# Tuning a minibinder against a DinB-like protein

The starting design was a helical minibinder of 67 residues, set against a DinB-like domain-containing protein from Bacteroidota.

Target: MNTEIQSIIHRIENVNNGEPWFGRAVFSIMDEVDSATAFEKPAGAPHSLIELLYHMITWADFTLKRLEKDIITDLKAAEELDWRKIDPKQHSWKKGLKEFKTIHKKIITLLKKKGDAFLNEKVDYRKYNYRFLLNGMIEHTIYHLGQVAYLNKMLS

Starting design: QPYINLSIRGMSRMLEEIAKKHPELYKKLDKVDEKSVQQMLNDAEKAAQLGFTPEERAIVREFALAQ

Computed backbone of the complex, before any changes:
């Protein structure tokens, strides 16, 4: 009986695409963002919507790579993409949101193959476990969703 | 000797770099919890108790200071 990891999977699904306690799911709010306004950076804002999206992609992808037991240099590579320079020929809201959703689908698929004992395993080359990593990803998504929702209202 | 206190991210960067350049030293560090790694960085006697030579500790400190 893998109650804790099933609870984590359900929380990812519910926060992203269900009925979270705080109201509207992450993907529902992000689906409302207009592709053209995603590049706008109002006066005083440190980041545009598209910068926030690709920042969230970087750290969701970091989490996926840790679950896949990817190469040891992955943190440094993620840090190089922490606040990547946006190029409209490579980056768009529609493309990025599709990528973000795909990363989470892959994460959930991998987690469904795991039991609760996995959550206590140390992440390779880290001094923290998978419980910490996964909860951190969920927290990071919610944190930046607040920024996305607020900024999108300002730009509307 | 400068006092070292690594963030979660700093510890991770250090461990990645040591694993790449000093894989046998990494294997020793891998067996030690985060608190003990922080302690040995600042306490040579603690490092010896954990089984690290002065040379090994100096290498770990070098990588930690680069963070």
């Amino acid at each position: 009986m893998n109650t804790e990891i099933q609870s984590i999977i359900h929380r990812i699904e519910n926060v992203n695409n269900g009925e979270p306690w705080f109201g509207r799911a992450v993907f529902s709010i992000m689906d409302e963002v207009d592709s053209a306004t995603a590049f706008e950076k109002p006066a005083g804002a440190p980041h545009s919507l598209i910068e926030l999206l690709y920042h969230m992609i970087t750290w969701a992808d970091f989490t996926l790579k840790r679950l896949e037991k990817d190469i040891i240099t992955d943190l440094k590579a993620a840090e190089e993409l922490d606040w990547r320079k946006i190029d409209p020929k490579q980056h768009s809201w529609k493309k990025g949101l599709k990528e973000f959703k795909t990363i989470h689908k892959k994460i959930i698929t991998l987690l469904k193959k795991k039991g609760d004992a996995f959550l206590n395993e140390k992440v390779d080359y880290r001094k923290y476990n998978y419980r910490f990593l996964l909860n951190g990803m969920i927290e990071h998504t919610i944190y930046h969703l607040g920024q996305v929702a607020y900024l999108n209202k300002m730009l509307s | 000797q400068p006092y070292i206190n690594l963030s979660i991210r700093g510890m991770s960067r250090m461990l990645e770099e040591i694993a790449k350049k000093h894989p046998e030293l990494y294997k020793k560090l891998d067996k030690v919890d985060e608190k003990s790694v922080q302690q040995m960085l600042n306490d040579a006697e603690k490092a010896a108790q954990l089984g690290f030579t002065p040379e090994e500790r100096a290498i770990v400190r070098e990588f930690a200071l680069a963070q």

The binder's first helix lay across the target's Leu75, Glu79 and Tyr125–Tyr128 loop, while its second helix and the following residues met Lys122, Tyr125 and Lys127. All structures and binding changes here were computed, not measured.

Each variant was built on, and compared with, the incumbent, the best design so far. Substituted residues belong to the binder, and the partners they touch belong to the target.

## Variant 1

Arginine 9 to leucine, leucine 15 to arginine and glutamate 16 to threonine came together. Arg9 had paired with Glu79, Leu15 lay against Tyr125–Lys127, and Glu16 paired with Arg126.

Predicted binding was greatly reduced, with no reliable pose. Losing two salt bridges while adding positive charge beside a basic loop was a plausible cause.

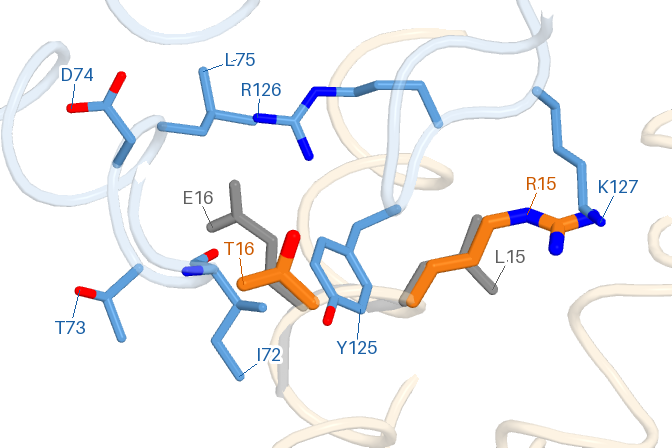
Thr16 and Arg15 overlaid on the earlier pose near target Leu75 and Tyr125–Lys127, with old side chains gray, new ones orange and target residues blue. The close-ups each come from a single predicted structure, whose polar contacts are dashed; some don't hold up in repeat predictions, and the text doesn't count them.

## Variant 2

The substitutions were leucine 29 to glutamate and valine 32 to proline. Both old residues hydrogen-bonded to Lys127 through their backbones.

The variant scored far below the incumbent and could not be placed confidently. Proline may have distorted the backbone holding that lysine.

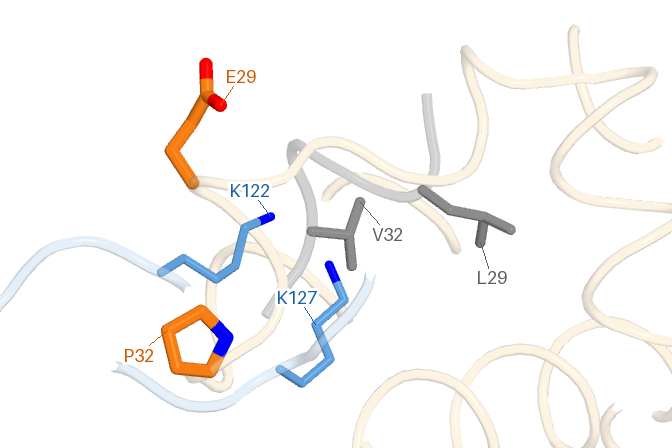
Glu29 and Pro32 overlaid on the earlier pose, with target Lys122 and Lys127.

## Variant 3

Arginine 9 to asparagine, glutamate 16 to aspartate and aspartate 30 to glutamate altered the salt-bridge partners of Glu79, Arg126 and Lys122, respectively.

Predicted binding fell steeply, leaving the pose uncertain. Both acids kept their charge, so reach may have mattered, though losing Arg9 could have sufficed.

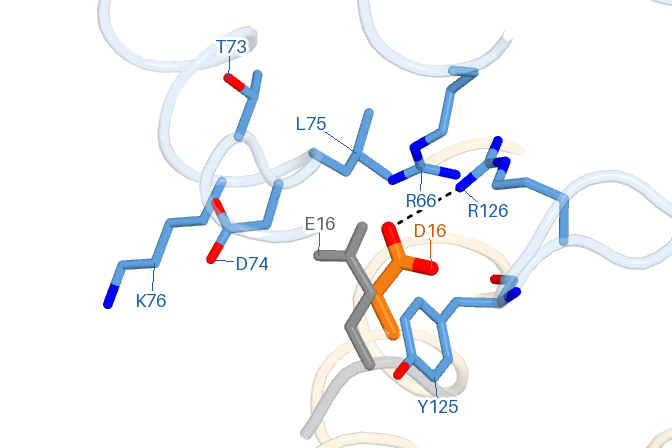
Glutamate 16 to aspartate, with target Arg66, Leu75 and Arg126.

## Variant 4

Aspartate 30 to asparagine accompanied glutamate 34 to leucine. Asp30 had paired with Lys122, and Glu34 rested against Lys127.

This variant scored far lower, without a dependable pose. Removing two acids probably weakened attraction to the lysines.

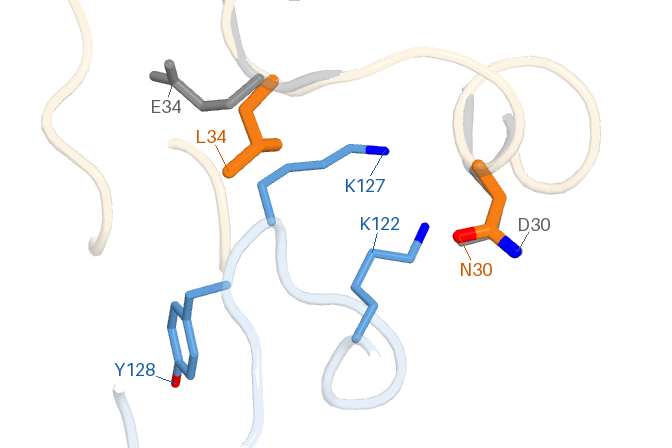
Asn30 and Leu34 overlaid on the earlier pose, with target Lys122 and Lys127.

## Variant 5

Glutamate 16 to isoleucine, glutamate 34 to threonine and valine 37 to methionine were combined. Glu16 had bonded to Arg126 and Leu75's backbone, Glu34 touched Lys127, and Val37 only grazed it.

Predicted binding was sharply reduced, and no convincing pose emerged. Isoleucine could make neither of Glu16's polar bonds, a likely contributor.

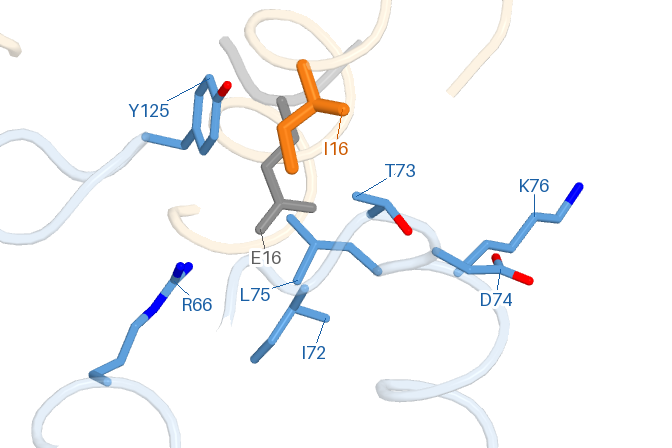
Glutamate 16 to isoleucine, with target Arg66, Asp74 and Leu75.

## Variant 6

Next came arginine 9 to leucine, leucine 29 to isoleucine and glutamate 34 to alanine. Arg9 had contacted Trp59 and Glu79, and the other two met Lys127.

The result ranked far below the incumbent, its placement unresolved. Trading two charged contacts for hydrocarbon may have been responsible.

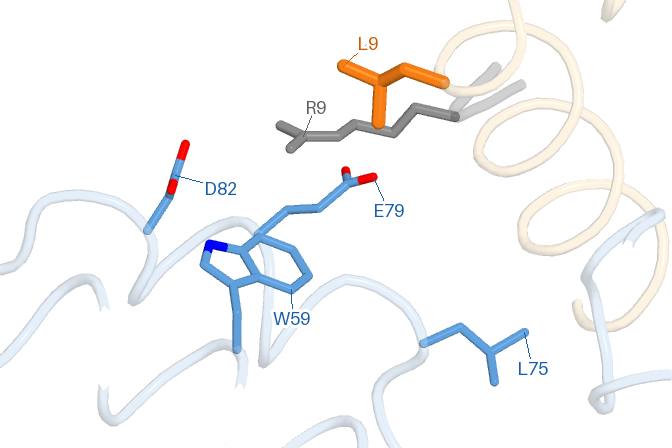
Arginine 9 to leucine, with target Trp59, Leu75 and Glu79.

## Variant 7

This variant carried alanine 19 to tyrosine, tyrosine 26 to methionine and aspartate 30 to serine. Ala19 and Tyr26 had touched Tyr125, with Tyr26 also hydrogen-bonding to its backbone; Asp30 paired with Lys122.

Predicted binding dropped heavily, with no trustworthy pose. Crowding at position 19 or lost polar bonds could explain it.

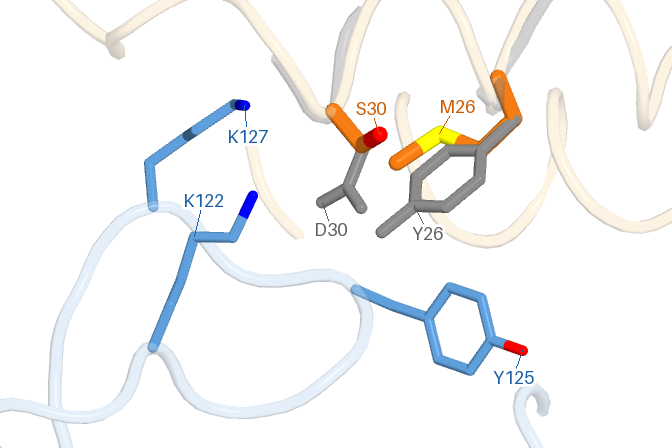
Ser30 and Met26 overlaid on the earlier pose, with target Lys122, Tyr125 and Lys127.

## Variant 8

Arginine 13 to histidine joined valine 32 to glutamine. Arg13 had touched Leu75 and paired with Glu79, while Val32's backbone bonded to Lys127.

Predicted binding was improved, making this the incumbent. His13 hydrogen-bonded to Glu79 and lay against both Leu75 and Lys76. Gln32 kept the backbone bond, and binder Arg9 left Trp59. A compact, mostly neutral ring may have suited the neighboring lysine better than arginine did.

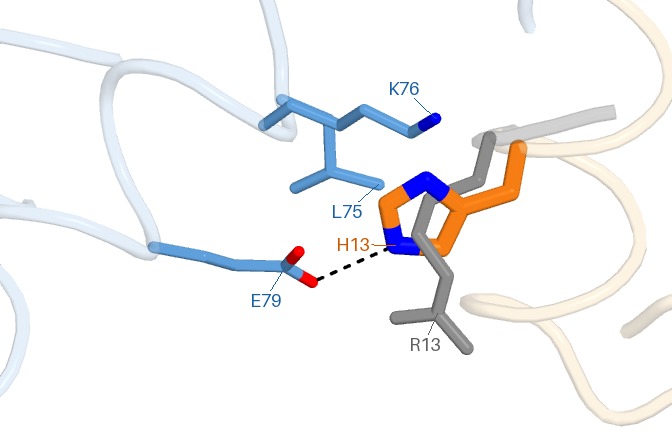
Arginine 13 to histidine, with target Leu75, Lys76 and Glu79.

## Variant 9

The substitutions were serine 12 to histidine, leucine 15 to isoleucine and leucine 29 to threonine. Ser12 had touched Arg126, Leu15 spanned Tyr125–Lys127, and Leu29's backbone bonded to Lys127.

The variant scored far below the incumbent and lacked a reliable pose. Histidine may have been too bulky, or the two beta-branched residues ill suited to their helices.

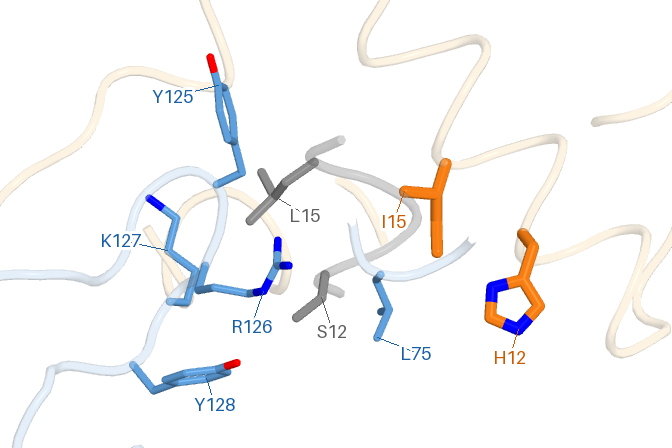
His12 and Ile15 overlaid on the earlier pose, with target Tyr125–Tyr128.

## Variant 10

Serine 12 to lysine, aspartate 30 to valine and glutamine 32 to tryptophan changed residues touching Arg126, Lys122 and Lys127.

A large reduction in predicted binding followed, with the pose in doubt. Adding a base and removing an acid probably disfavored this positively charged loop.

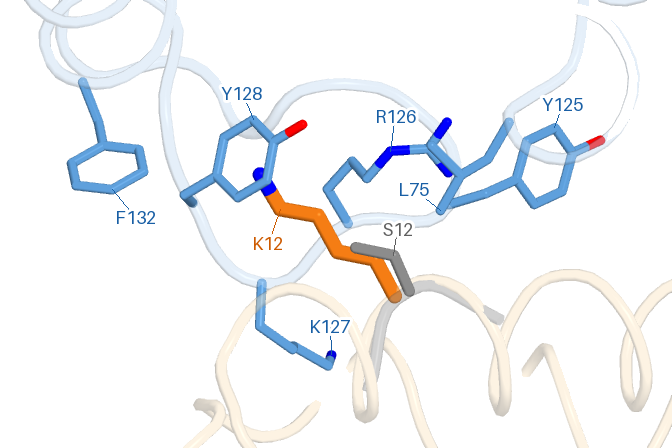
Lys12 overlaid on the earlier pose, with target Arg126 and Tyr128.

## Variant 11

Histidine 13 to lysine came with glutamine 32 to isoleucine and glutamate 34 to glycine. His13 had met Leu75, Lys76 and Glu79; the others contacted Lys127.

Predicted binding was much reduced, and no pose was convincing. Lysine may have been repelled by the target's Lys76, and glycine may have loosened the binder's third helix.

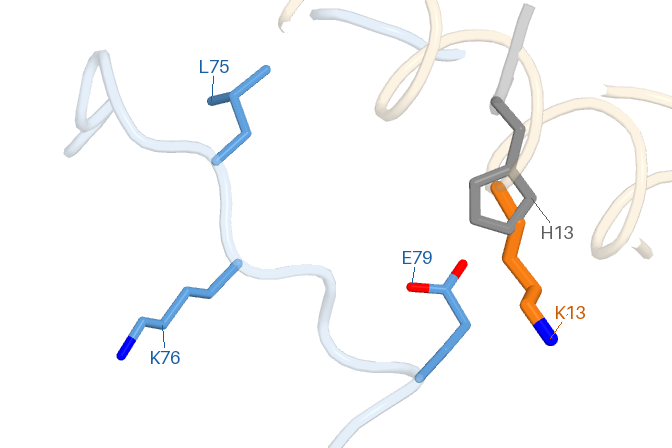
Histidine 13 to lysine, with target Leu75, Lys76 and Glu79.

## Variant 12

Serine 12 to aspartate was combined with alanine 58 to glutamate and valine 60 to isoleucine. Only Ser12 had a steady contact, with Arg126.

The variant scored above the incumbent and replaced it. Asp12 formed a salt bridge with Arg126 and a hydrogen bond with Tyr128, while binder Arg9 gained contact with Leu75. The other two stayed off the interface, so the short acid was the likeliest cause, though it was not tested alone.

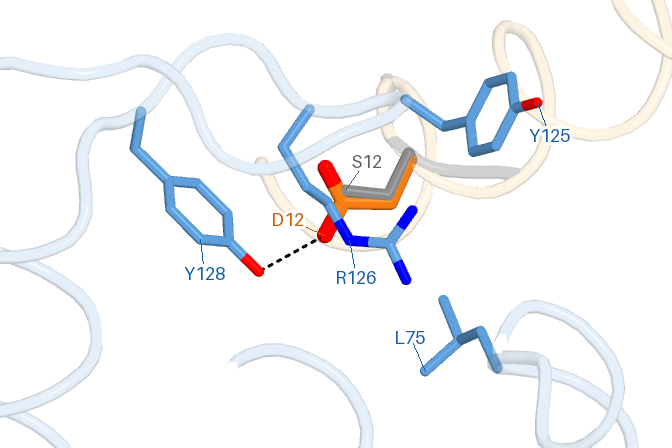
Serine 12 to aspartate, with target Arg126 and Tyr128.

## Variant 13

Alanine 19 to valine, glutamine 32 to valine and phenylalanine 63 to histidine followed. Ala19 had touched Tyr125, Gln32's backbone bonded to Lys127, and Phe63 had no steady partner.

Predicted binding was improved, and all three were carried forward. Val19 and Val32 kept those contacts, His63 made no steady ones, and binder Glu16 gained a salt bridge with Arg66. Valine may have filled the space beside Tyr125 better.

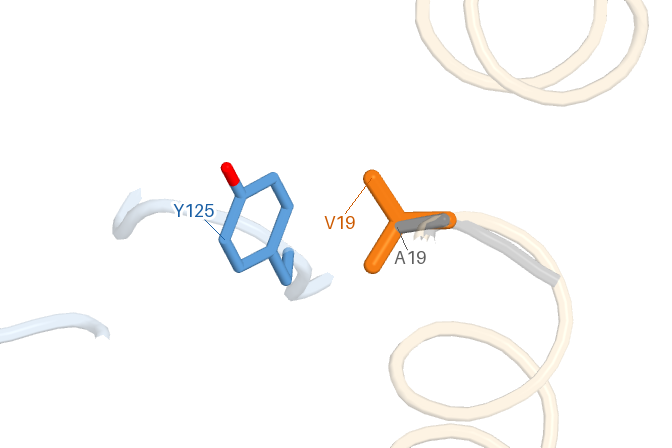
Alanine 19 to valine, with target Tyr125.

## Variant 14

This variant combined isoleucine 8 to phenylalanine, aspartate 12 to glutamate and glutamate 16 to methionine. Ile8 had rested on Tyr128 and Phe132, both acids paired with Arg126, and Glu16 also reached Arg66.

It scored far lower and could not be positioned confidently. Methionine could form neither of Glu16's salt bridges, and the larger residues at 8 and 12 may have crowded Tyr128.

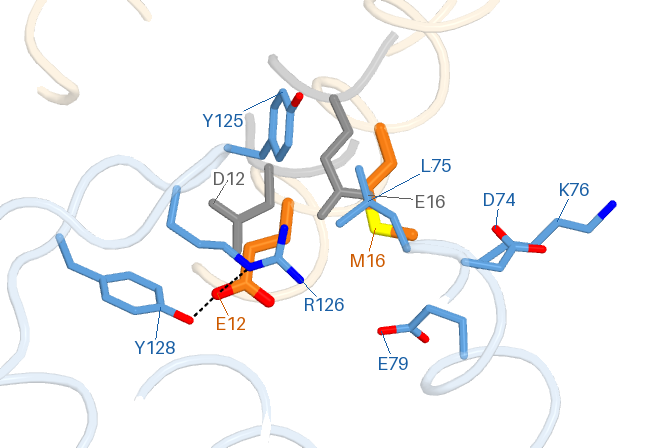
Met16 and Glu12, with target Leu75, Arg126 and Tyr128.

## Variant 15

Histidine 13 to arginine and valine 19 to alanine restored two starting residues. His13 had contacted Leu75, Lys76 and Glu79, and Val19 touched Tyr125.

Predicted binding was reduced. Arg13 paired with Glu79 but lacked the Lys76 contact, while Ala19 still touched Tyr125. Binder Arg9 regained Trp59, and Glu16 lost Arg66. This supported His13 and Val19 as a pair without separating their contributions.

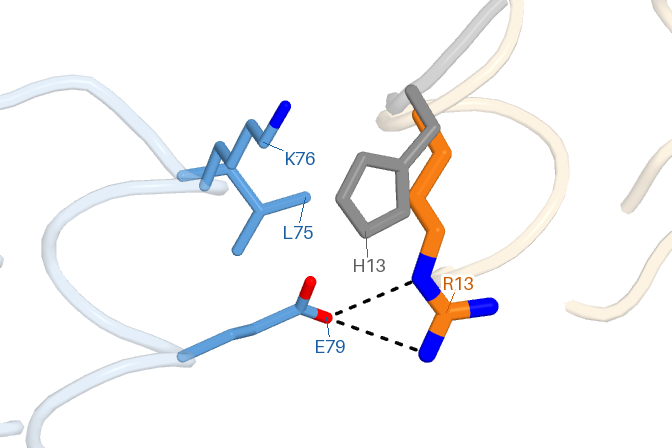
Histidine 13 to arginine, with target Leu75, Lys76 and Glu79.

## Variant 16

Glutamate 16 to tyrosine, leucine 29 to phenylalanine and glutamate 34 to isoleucine were made together. Glu16 had bridged Arg66 and Arg126, and the others met Lys127.

The variant fell far below the incumbent, with no dependable pose. Bulky, uncharged side chains probably matched these basic partners poorly.

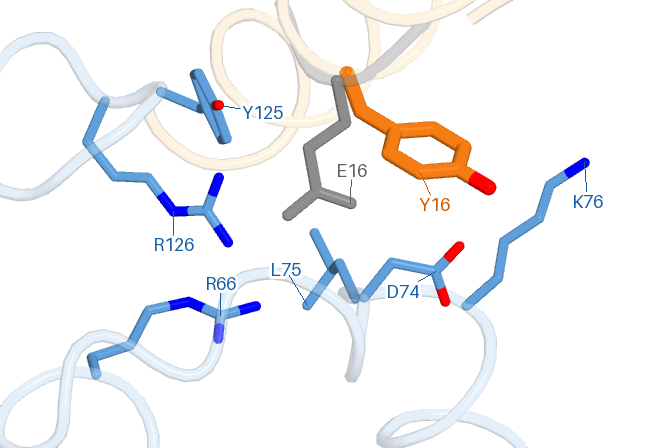
Tyr16 overlaid on the earlier pose, with target Arg66, Leu75 and Arg126.

## Variant 17

Arginine 9 to isoleucine accompanied glutamate 17 to alanine. Arg9 had touched Leu75 and paired with Glu79, whereas Glu17 merely brushed Lys76.

Predicted binding was greatly reduced. Ile9 hardly reached Leu75 or Glu79, and Ala17 had no steady contact. The lost salt bridge was the more likely cause.

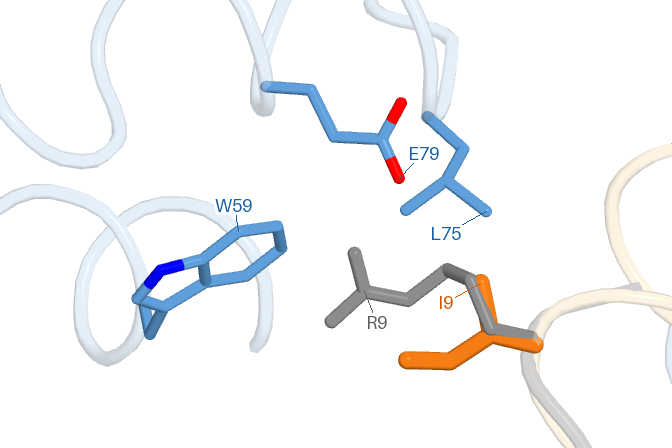
Arginine 9 to isoleucine, with target Trp59, Leu75 and Glu79.

## What the target favors

Variant 13 was the best overall, with a confidently predicted interface that scored far above the start. It retained Asp12, His13 and Val19 at the interface, and Glu58, Ile60 and His63 away from it.

Final design: QPYINLSIRGMDHMLEEIVKKHPELYKKLDKVDEKSVQQMLNDAEKAAQLGFTPEEREIIREHALAQ

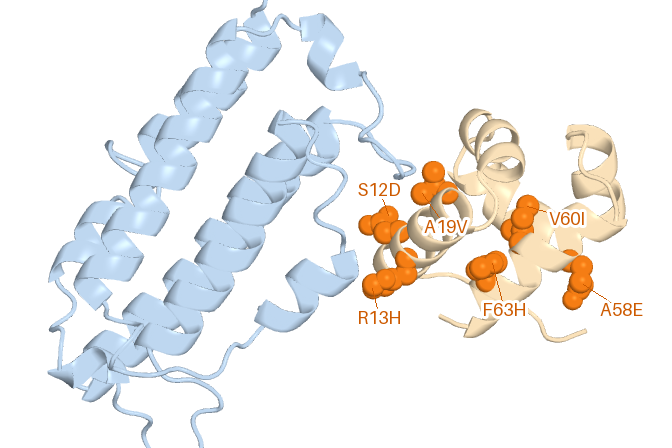
The final complex, with the target pale blue, the binder pale orange and side chains that differ from the start as orange spheres.

The predictions favored acids facing the target's basic residues: Asp12 at Arg126, Glu16 between Arg66 and Arg126, Asp30 at Lys122 and Glu34 beside Lys127. The target's Glu79 was best met by a long, basic Arg9 and a compact, hydrogen-bonding His13, and its Asp74 paired with binder Lys20.

The binder's Ile8, Met11, Leu15, Val19 and Tyr26 supplied nonpolar packing along the target's Tyr125–Tyr128 loop and Phe132, while the backbone at positions 29, 30 and 32 held Lys127.

Although no substitution was tested alone, the predictions argued against removing the charges at 9, 16, 30 or 34, changing those side chains' reach, placing positive charge at 12 or 15, or putting proline at 32.